Minibinder variants against a Marichromatium GNAT family acetyltransferase

The target was a GNAT family acetyltransferase from Marichromatium.

Target sequence: MKALATPIRQAAASDREDLARLHIASIQGLCAGHYEAEALRAWTALLTPSVYDQALAEKLVLVAEQPGHGAVGLAILDPEAAEISALYVHPEAVGKGVGTALLEAMEQRAGAAGILTLTTRATLNARGFYAARGYLDVGPGHHRLPGGVRLPCVAMTKTLG

Starting binder sequence: SYGIDFAKYLSPSEERSVERMLKKHGKPLTPEQRRAIVNAMRDFKNGEINFWMLLLFIHYILN

The predicted pose of the binder on its target:
Amino acid sequence: MKALATPIRQAAASDREDLARLHIASIQGLCAGHYEAEALRAWTALLTPSVYDQALAEKLVLVAEQPGHGAVGLAILDPEAAEISALYVHPEAVGKGVGTALLEAMEQRAGAAGILTLTTRATLNARGFYAARGYLDVGPGHHRLPGGVRLPCVAMTKTLG
Amino acid sequence: SYGIDFAKYLSPSEERSVERMLKKHGKPLTPEQRRAIVNAMRDFKNGEINFWMLLLFIHYILN
């Protein structure tokens, strides 16, 4: 069997419910072994359908689709910050090249926009994914969640081209 | 506006993004909401969160 092609498209407002669902599922299914339950709850509590409105209007939001399963991955590029703000794959689509397809699409779009270096704050479970694809660890970081909860992450960077 | 010095924490384009959210909210901020938004913007300026996370926090604070 050939490798499955993963259609990547720009997200639309009609995707908001699917984006929230897959984002939460990814956190719960893939990040759980790396973070405390309180941190996961605080993090997923932020993710309702309407929070994507600003990103859809002002950033690049991509969706990976899988036939018969709909939206199985999302990525958000902030061109002004030269940052991958989010990259998440549904747990049932892991190991099928979805994350790589999203990352490559984001890098192609960033390059076309004149961005020379991309950054991200990788979740602990995603560090290896980015490292395998040429991102360099530049130090520890974190995100602060409601209630003072900290979400440790790894700051990473890649020079494109 | 809103009792917040956005320029202390945000670039002009970032400020416009946040102001659009506040205008869409359409109500005066409570003292608690104002304080929470300022704290989140400080966290952003200090590198504690990225801009997308700041927008998530503000949305959460308003709703």
């Amino acid at each position: 069997m050939k490798a499955l092609a993963t259609p990547i498209r720009q997200a639309a407002a009609s995707d908001r419910e699917d984006l929230a669902r897959l984002h939460i599922a990814s956190i719960q299914g893939l990040c759980a072994g790396h973070y405390e339950a309180e941190a996961l709850r605080a993090w997923t509590a932020l993710l309702t359908p309407s929070v994507y409105d600003q990103a859809l209007a002002e950033k690049l939001v991509l969706v990976a689709e899988q036939p018969g399963h709909g939206a199985v991955g999302l990525a958000i590029l902030d061109p002004e910050a030269a940052e991958i703000s989010a990259l998440y794959v549904h747990p049932e689509a892991v190991g099928k090249g979805v994350g790589t397809a999203l990352l490559e699409a984001m890098e192609q779009r960033a390059g076309a926009a004149g961005i020379l270096t991309l950054t991200t704050r990788a979740t602990l479970n995603a560090r290896g994914f980015y490292a395998a694809r040429g991102y360099l660890d530049v130090g520890p970081g974190h995100h602060r969640l409601p209630g003072g909860v900290r979400l440790p992450c790894v700051a990473m960077t890649k020079t494109l081209g | 506006s809103y009792g917040i010095d956005f320029a202390k924490y945000l670039s002009p384009s970032e400020e416009r993004s946040v102001e659009r959210m506040l205008k869409k909210h359409g109500k005066p901020l409570t003292p608690e909401q104002r304080r929470a938004i300022v704290n989140a913007m400080r966290d952003f300026k200090n590198g504690e969160i990225n801009f997308w996370m700041l927008l998530l926090f503000i949305h959460y604070i308003l709703n």

All structures and binding outcomes described here were predicted by computation, and none was measured in a laboratory.

Step 1 changed F to S at position 57 of the binder, and the variant underperformed the starting design in silico. From helix 3, F57 had rested against the target's L46, R144, L145 and P146. With serine, the binder could not be placed reliably. A small polar side chain probably left this largely nonpolar patch uncovered. The starting design remained the incumbent.

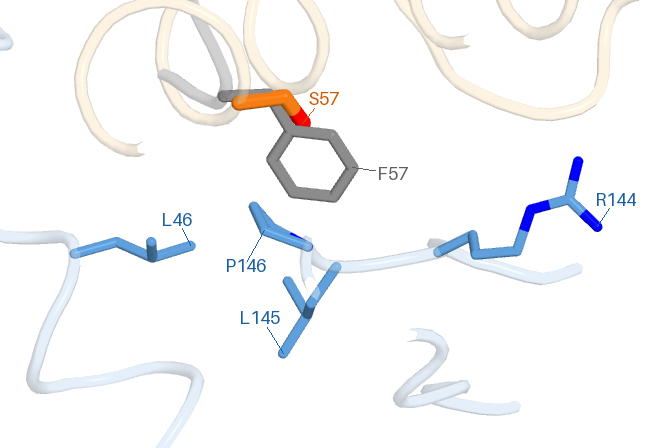
F to S at position 57, with the old side chain in gray, the new one in orange and target residues L46, R144, L145 and P146 in blue. Throughout, dashed lines are the polar contacts of just the one model drawn; the text follows the consensus of the predictions, so the two can differ.

Step 2, D to W at position 43, also underperformed the incumbent in silico. D43, in helix 2, had formed a salt bridge with the target's R144, and the variant gave no dependable model of the complex. Tryptophan removes the negative charge and adds considerable bulk, and either could have been responsible. The edit was dropped.

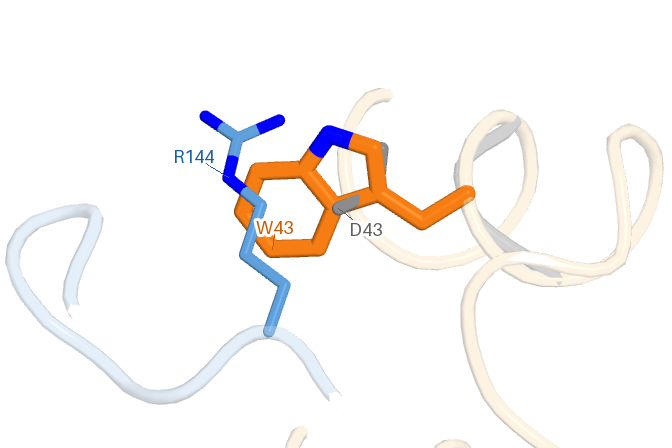
D to W at position 43 beside target R144, with the variant laid onto the earlier design's pose.

In step 3, E to R at position 14 outperformed the incumbent in silico by a wide margin. E14, in helix 1, had made no lasting contact with the target, whereas R14 formed salt bridges with the target's D78 and E80 and lay against E80. The likely explanation is that a positive charge replaced a negative one beside an acidic patch. Elsewhere, binder M53 gained contact with target L145, while binder S17 lost a backbone hydrogen bond with target Q54 and binder I49 lost contact with target H143. This variant became the incumbent.

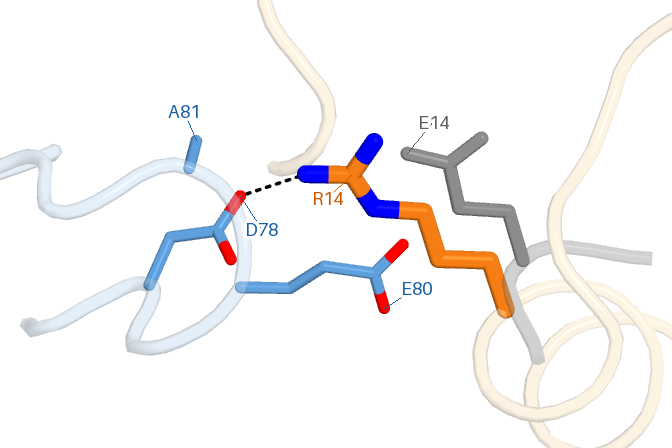
E to R at position 14, shown with target D78, E80 and A81.

Step 4 changed L to Q at position 55 and outperformed the new incumbent in silico. The leucine, in helix 3, had only grazed the target's Q54. Glutamine hydrogen-bonded to the target's E58 and K59, which plausibly suited an amide able both to donate and to accept. Binder S17 also gained hydrogen bonds with target Q54, including the backbone one, and binder W52 settled against target A55. Q55 was carried forward alongside R14.

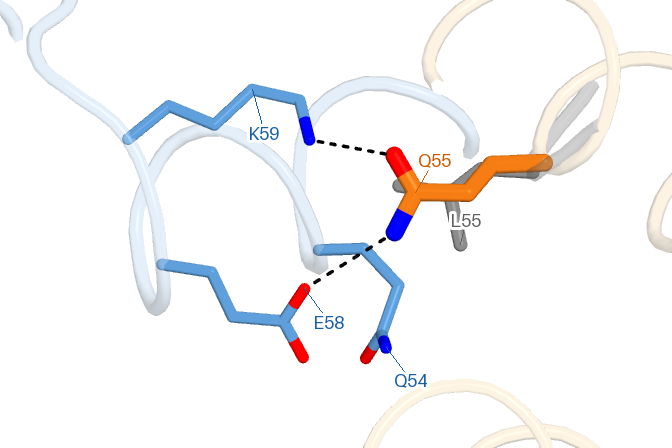
L to Q at position 55, shown with target Q54, E58 and K59.

With W to T at position 52, step 5 heavily underperformed in silico. The binder's W52 had reached from helix 3 to the target's V51, Y52, A55, I76 and S85. Threonine touched S85 and hydrogen-bonded to it and to target K59, but these polar contacts apparently could not replace the ring's broad nonpolar surface. Binder S17 also lost its hydrogen bonds with target Q54, and binder L56 parted from target L47. Tryptophan stayed.

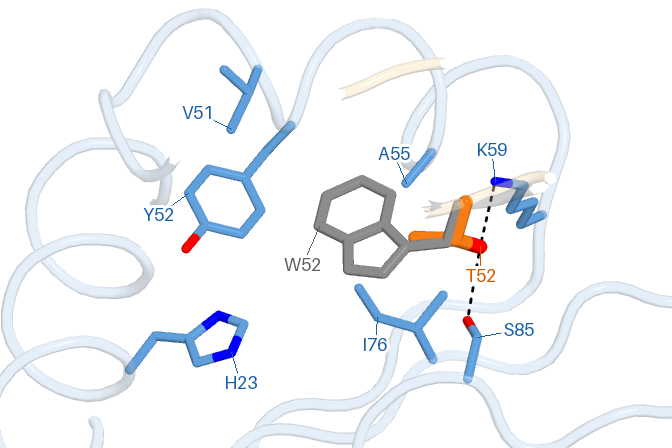
W to T at position 52, among target residues including V51, Y52, A55, K59, I76 and S85.

Step 6, Y to R at position 60, performed on a par with the incumbent in silico. Both side chains lay against the target's L46 and P146, although binder F57 lost contact with target R144 in the variant. The aliphatic stretch of arginine may have stood in for the ring at this end of helix 3. The edit was not kept.

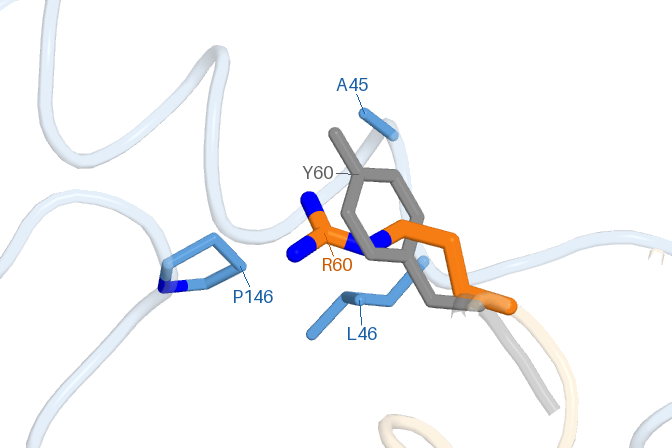
Y to R at position 60, next to target A45, L46 and P146.

Step 7 changed N to K at position 50, and the result underperformed the incumbent in silico by a large margin. N50, in the loop before helix 3, had hydrogen-bonded to the target's E83 and fitted against E83 and H143. The lysine variant had no trustworthy bound arrangement. Although lysine might seem a natural partner for E83, the site may need a short, neutral side chain, particularly with the target's R121 nearby. Asparagine was retained.

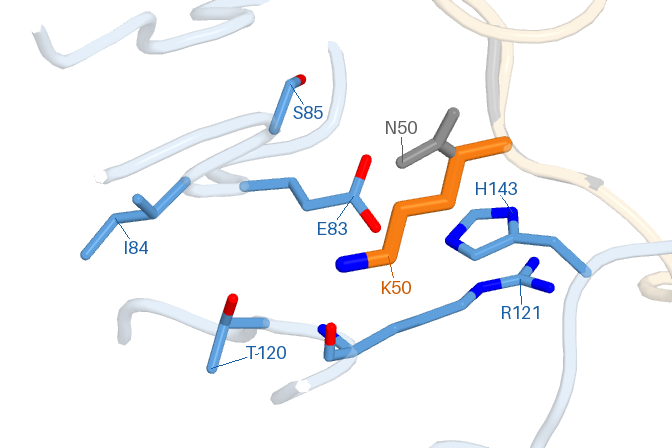
N to K at position 50, overlaid on the earlier design's pose, with target residues including E83, S85, R121 and H143.

In step 8, F to L at position 51 underperformed in silico. F51, at the start of helix 3, had only brushed the target's E58, K59 and D78, while leucine leaned on K59. Binder E48 gained a backbone hydrogen bond with target R121, but binder W52 lost contact with target V51. The phenylalanine may have helped position its neighbor, though the contacts do not clearly explain the result. The incumbent stood.

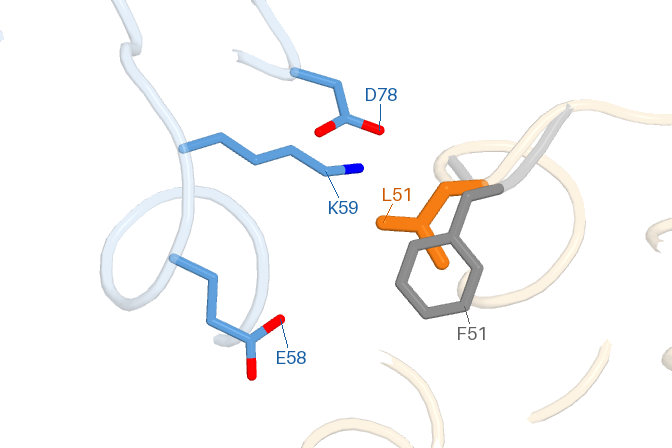
F to L at position 51, shown with target E58, K59 and D78.

Step 9, E to D at position 48, roughly matched the incumbent in silico. At this loop position, aspartate preserved the hydrogen bond to the target's H142, along with the salt bridge and the backbone-to-backbone hydrogen bond to R144. It gave up close packing with R144 and a salt bridge to target R150. The shorter acid seemed to do enough of the same job, and E48 stayed.

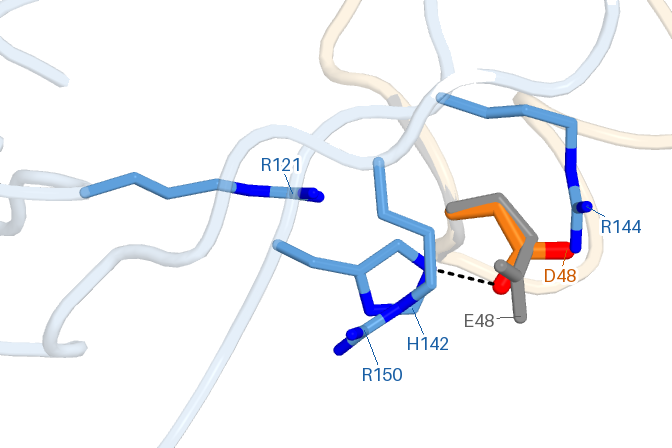
E to D at position 48, with target R121, H142, R144 and R150.

Step 10 changed G to T at position 47 and greatly underperformed in silico. The backbone hydrogen bond from this loop residue to the target's R121 survived. However, neighboring binder E48 lost its packing and salt bridge with target R144, and binder S17 lost its backbone hydrogen bond with target Q54. Glycine allows backbone angles that are difficult for branched threonine, so the edit may have distorted the loop. It was discarded.

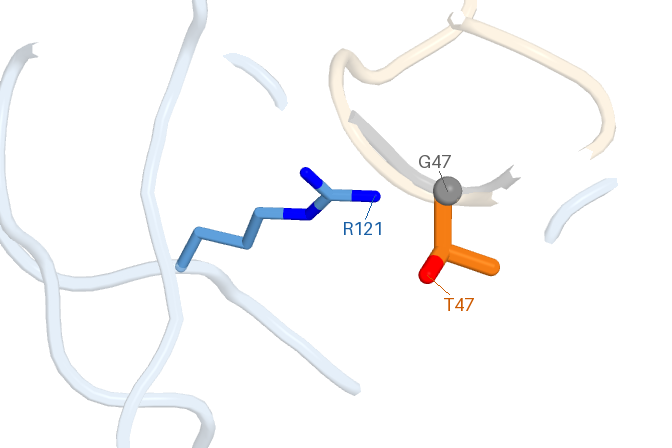
G to T at position 47, beside target R121.

In step 11, R to Q at position 20 made no appreciable difference in silico. R20, in helix 1, had formed a salt bridge with the target's E58. Glutamine made only glancing contact with target Q54 and E58, and binder S17 lost a hydrogen bond to Q54. This salt bridge appeared dispensable, perhaps because E58 had other partners in binder S17 and Q55. The incumbent kept R20.

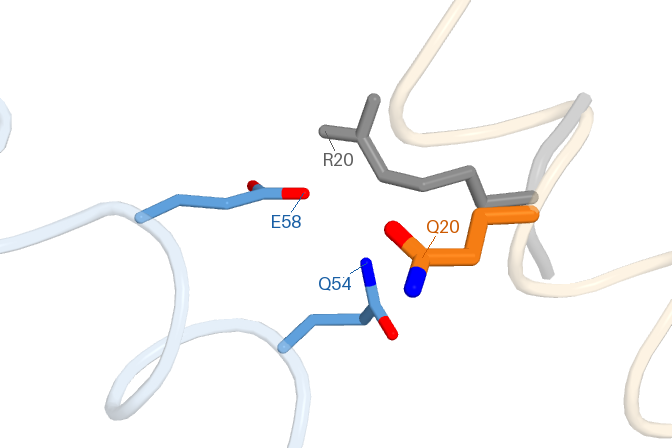
R to Q at position 20, shown with target Q54 and E58.

Step 12, H to Q at position 59, came out about level with the incumbent in silico. H59, in helix 3, had hydrogen-bonded to the target's S50 and rested against S50 and V51. Glutamine kept only the V51 contact, and binder S17 again lost a hydrogen bond to target Q54. The bond to S50 therefore seemed to contribute little. The edit was not carried forward.

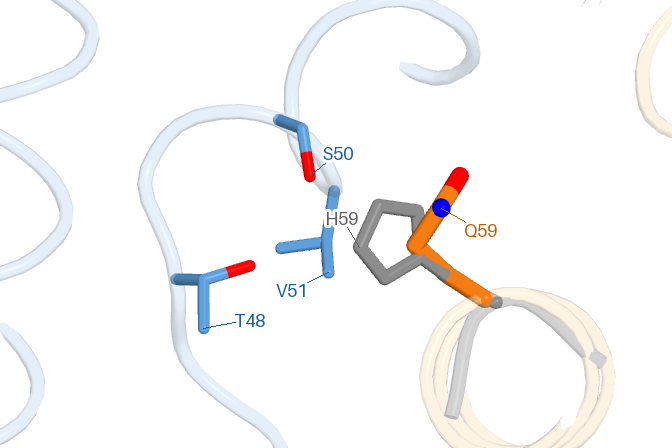
H to Q at position 59, near target T48, S50 and V51.

Step 13 changed F to I at position 57, and this variant outperformed the incumbent in silico. Where phenylalanine had touched the target's L46, R144, L145 and P146, isoleucine touched only P146, so the contacts alone do not explain the gain. Taken with the serine of step 1, the result suggests that the position needs a nonpolar side chain but accommodates a compact one more easily than a ring. I57 joined R14 and Q55 in the incumbent.

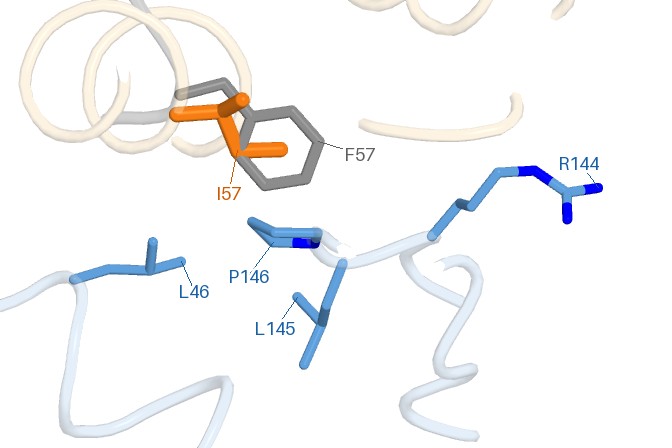
F to I at position 57, with target L46, R144, L145 and P146.

With S to T at position 17, step 14 performed much like the incumbent in silico. S17, in helix 1, had hydrogen-bonded to the target's Q54 and E58. Threonine kept the bond to E58 and simply lay against Q54, which gained a hydrogen bond from binder R20. Meanwhile, binder Q55 lost its bonds to target E58 and K59, and binder W52 lost contact with target A55. The gains and losses may have offset each other, and serine stayed.

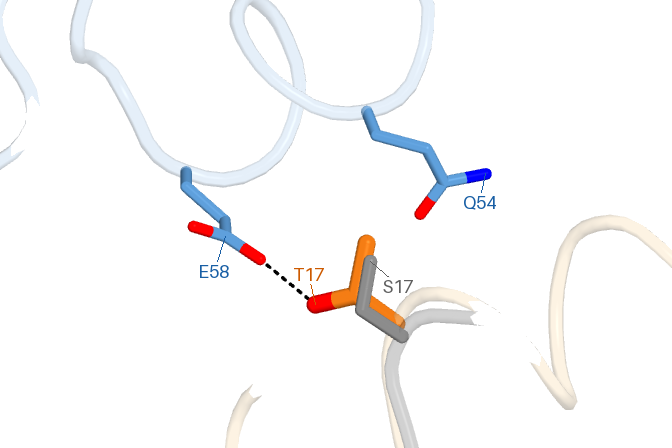
S to T at position 17, beside target Q54 and E58.

Step 15, Y to F at position 60, left performance in silico essentially unchanged. Phenylalanine met the target's L46 and P146 just as tyrosine had. As with arginine in step 6, nonpolar contact seemed sufficient, with no need for the tyrosine hydroxyl. The incumbent kept Y60.

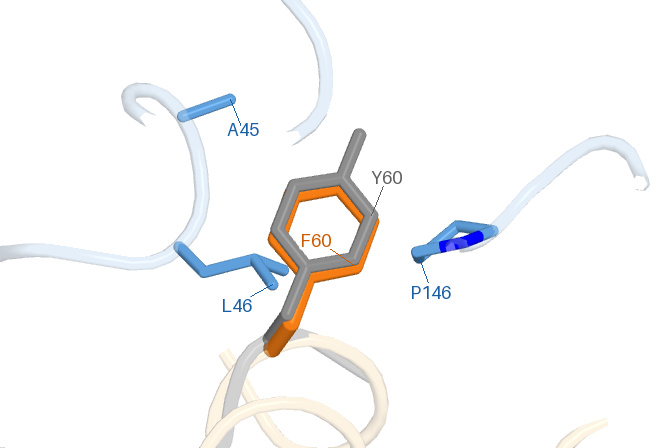
Y to F at position 60, next to target A45, L46 and P146.

In step 16, Q to H at position 55 was comparable to the incumbent in silico. Histidine kept a hydrogen bond to the target's K59, exchanged the one to E58 for one to Q54, and also rested against Q54. Binder W52 lost contact with target V51. Histidine, like glutamine and unlike leucine, has a side chain that can hydrogen-bond, which may be why it served about equally well. Q55 was retained.

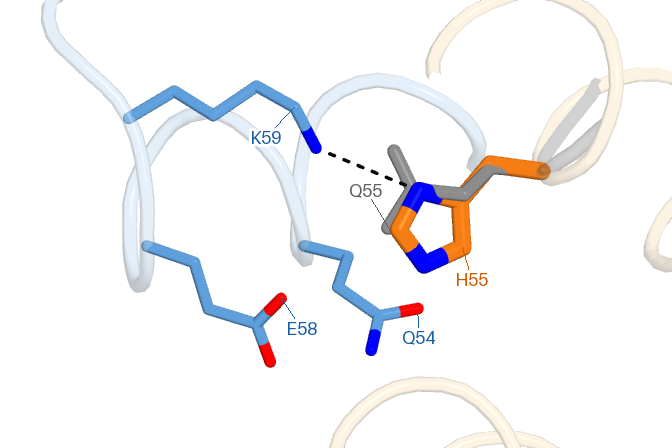
Q to H at position 55, shown with target Q54, E58 and K59.

The best design of the series was the incumbent from step 13, carrying E to R at position 14, L to Q at position 55 and F to I at position 57. It far outperformed the starting design in silico, and its interface was predicted with confidence.

Final binder sequence: SYGIDFAKYLSPSRERSVERMLKKHGKPLTPEQRRAIVNAMRDFKNGEINFWMLQLIIHYILN

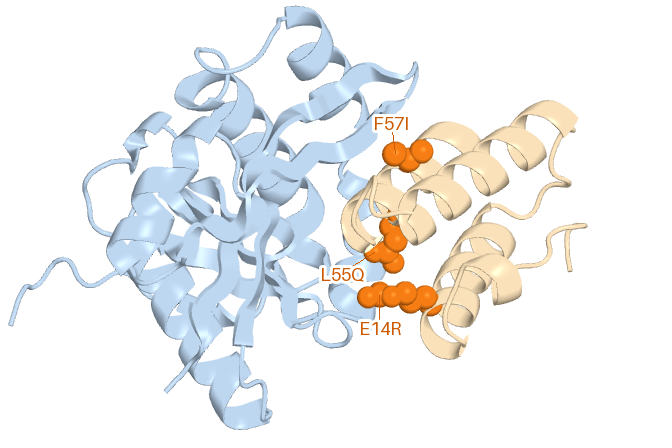
The whole final complex, with the target in pale blue, the binder in pale orange and the side chains that differ from the start as orange spheres.

Against this target, the predictions favored a nonpolar face on the binder's helix 3. It had a large ring at position 52 against the target's V51, Y52, A55, I76 and S85, and a compact hydrophobic residue at position 57 against target P146. Around that face, they favored a positive charge at binder position 14 for target D78 and E80, and a hydrogen-bonding side chain at position 55 near target E58 and K59. Along the target's E83, R121 and H142 to R144, the preferred binder residues were D43, G47, an acid at position 48 and N50. Binder positions 17, 20, 59 and 60 tolerated the alternatives tried.

The edits to avoid most, by predicted cost, were shrinking the binder's W52 to threonine and putting larger residues at G47 or N50 in its loop. The predictions also disfavored serine at position 57, tryptophan at 43, leucine at 51 or 55, and an acid at 14 facing the target's acidic patch.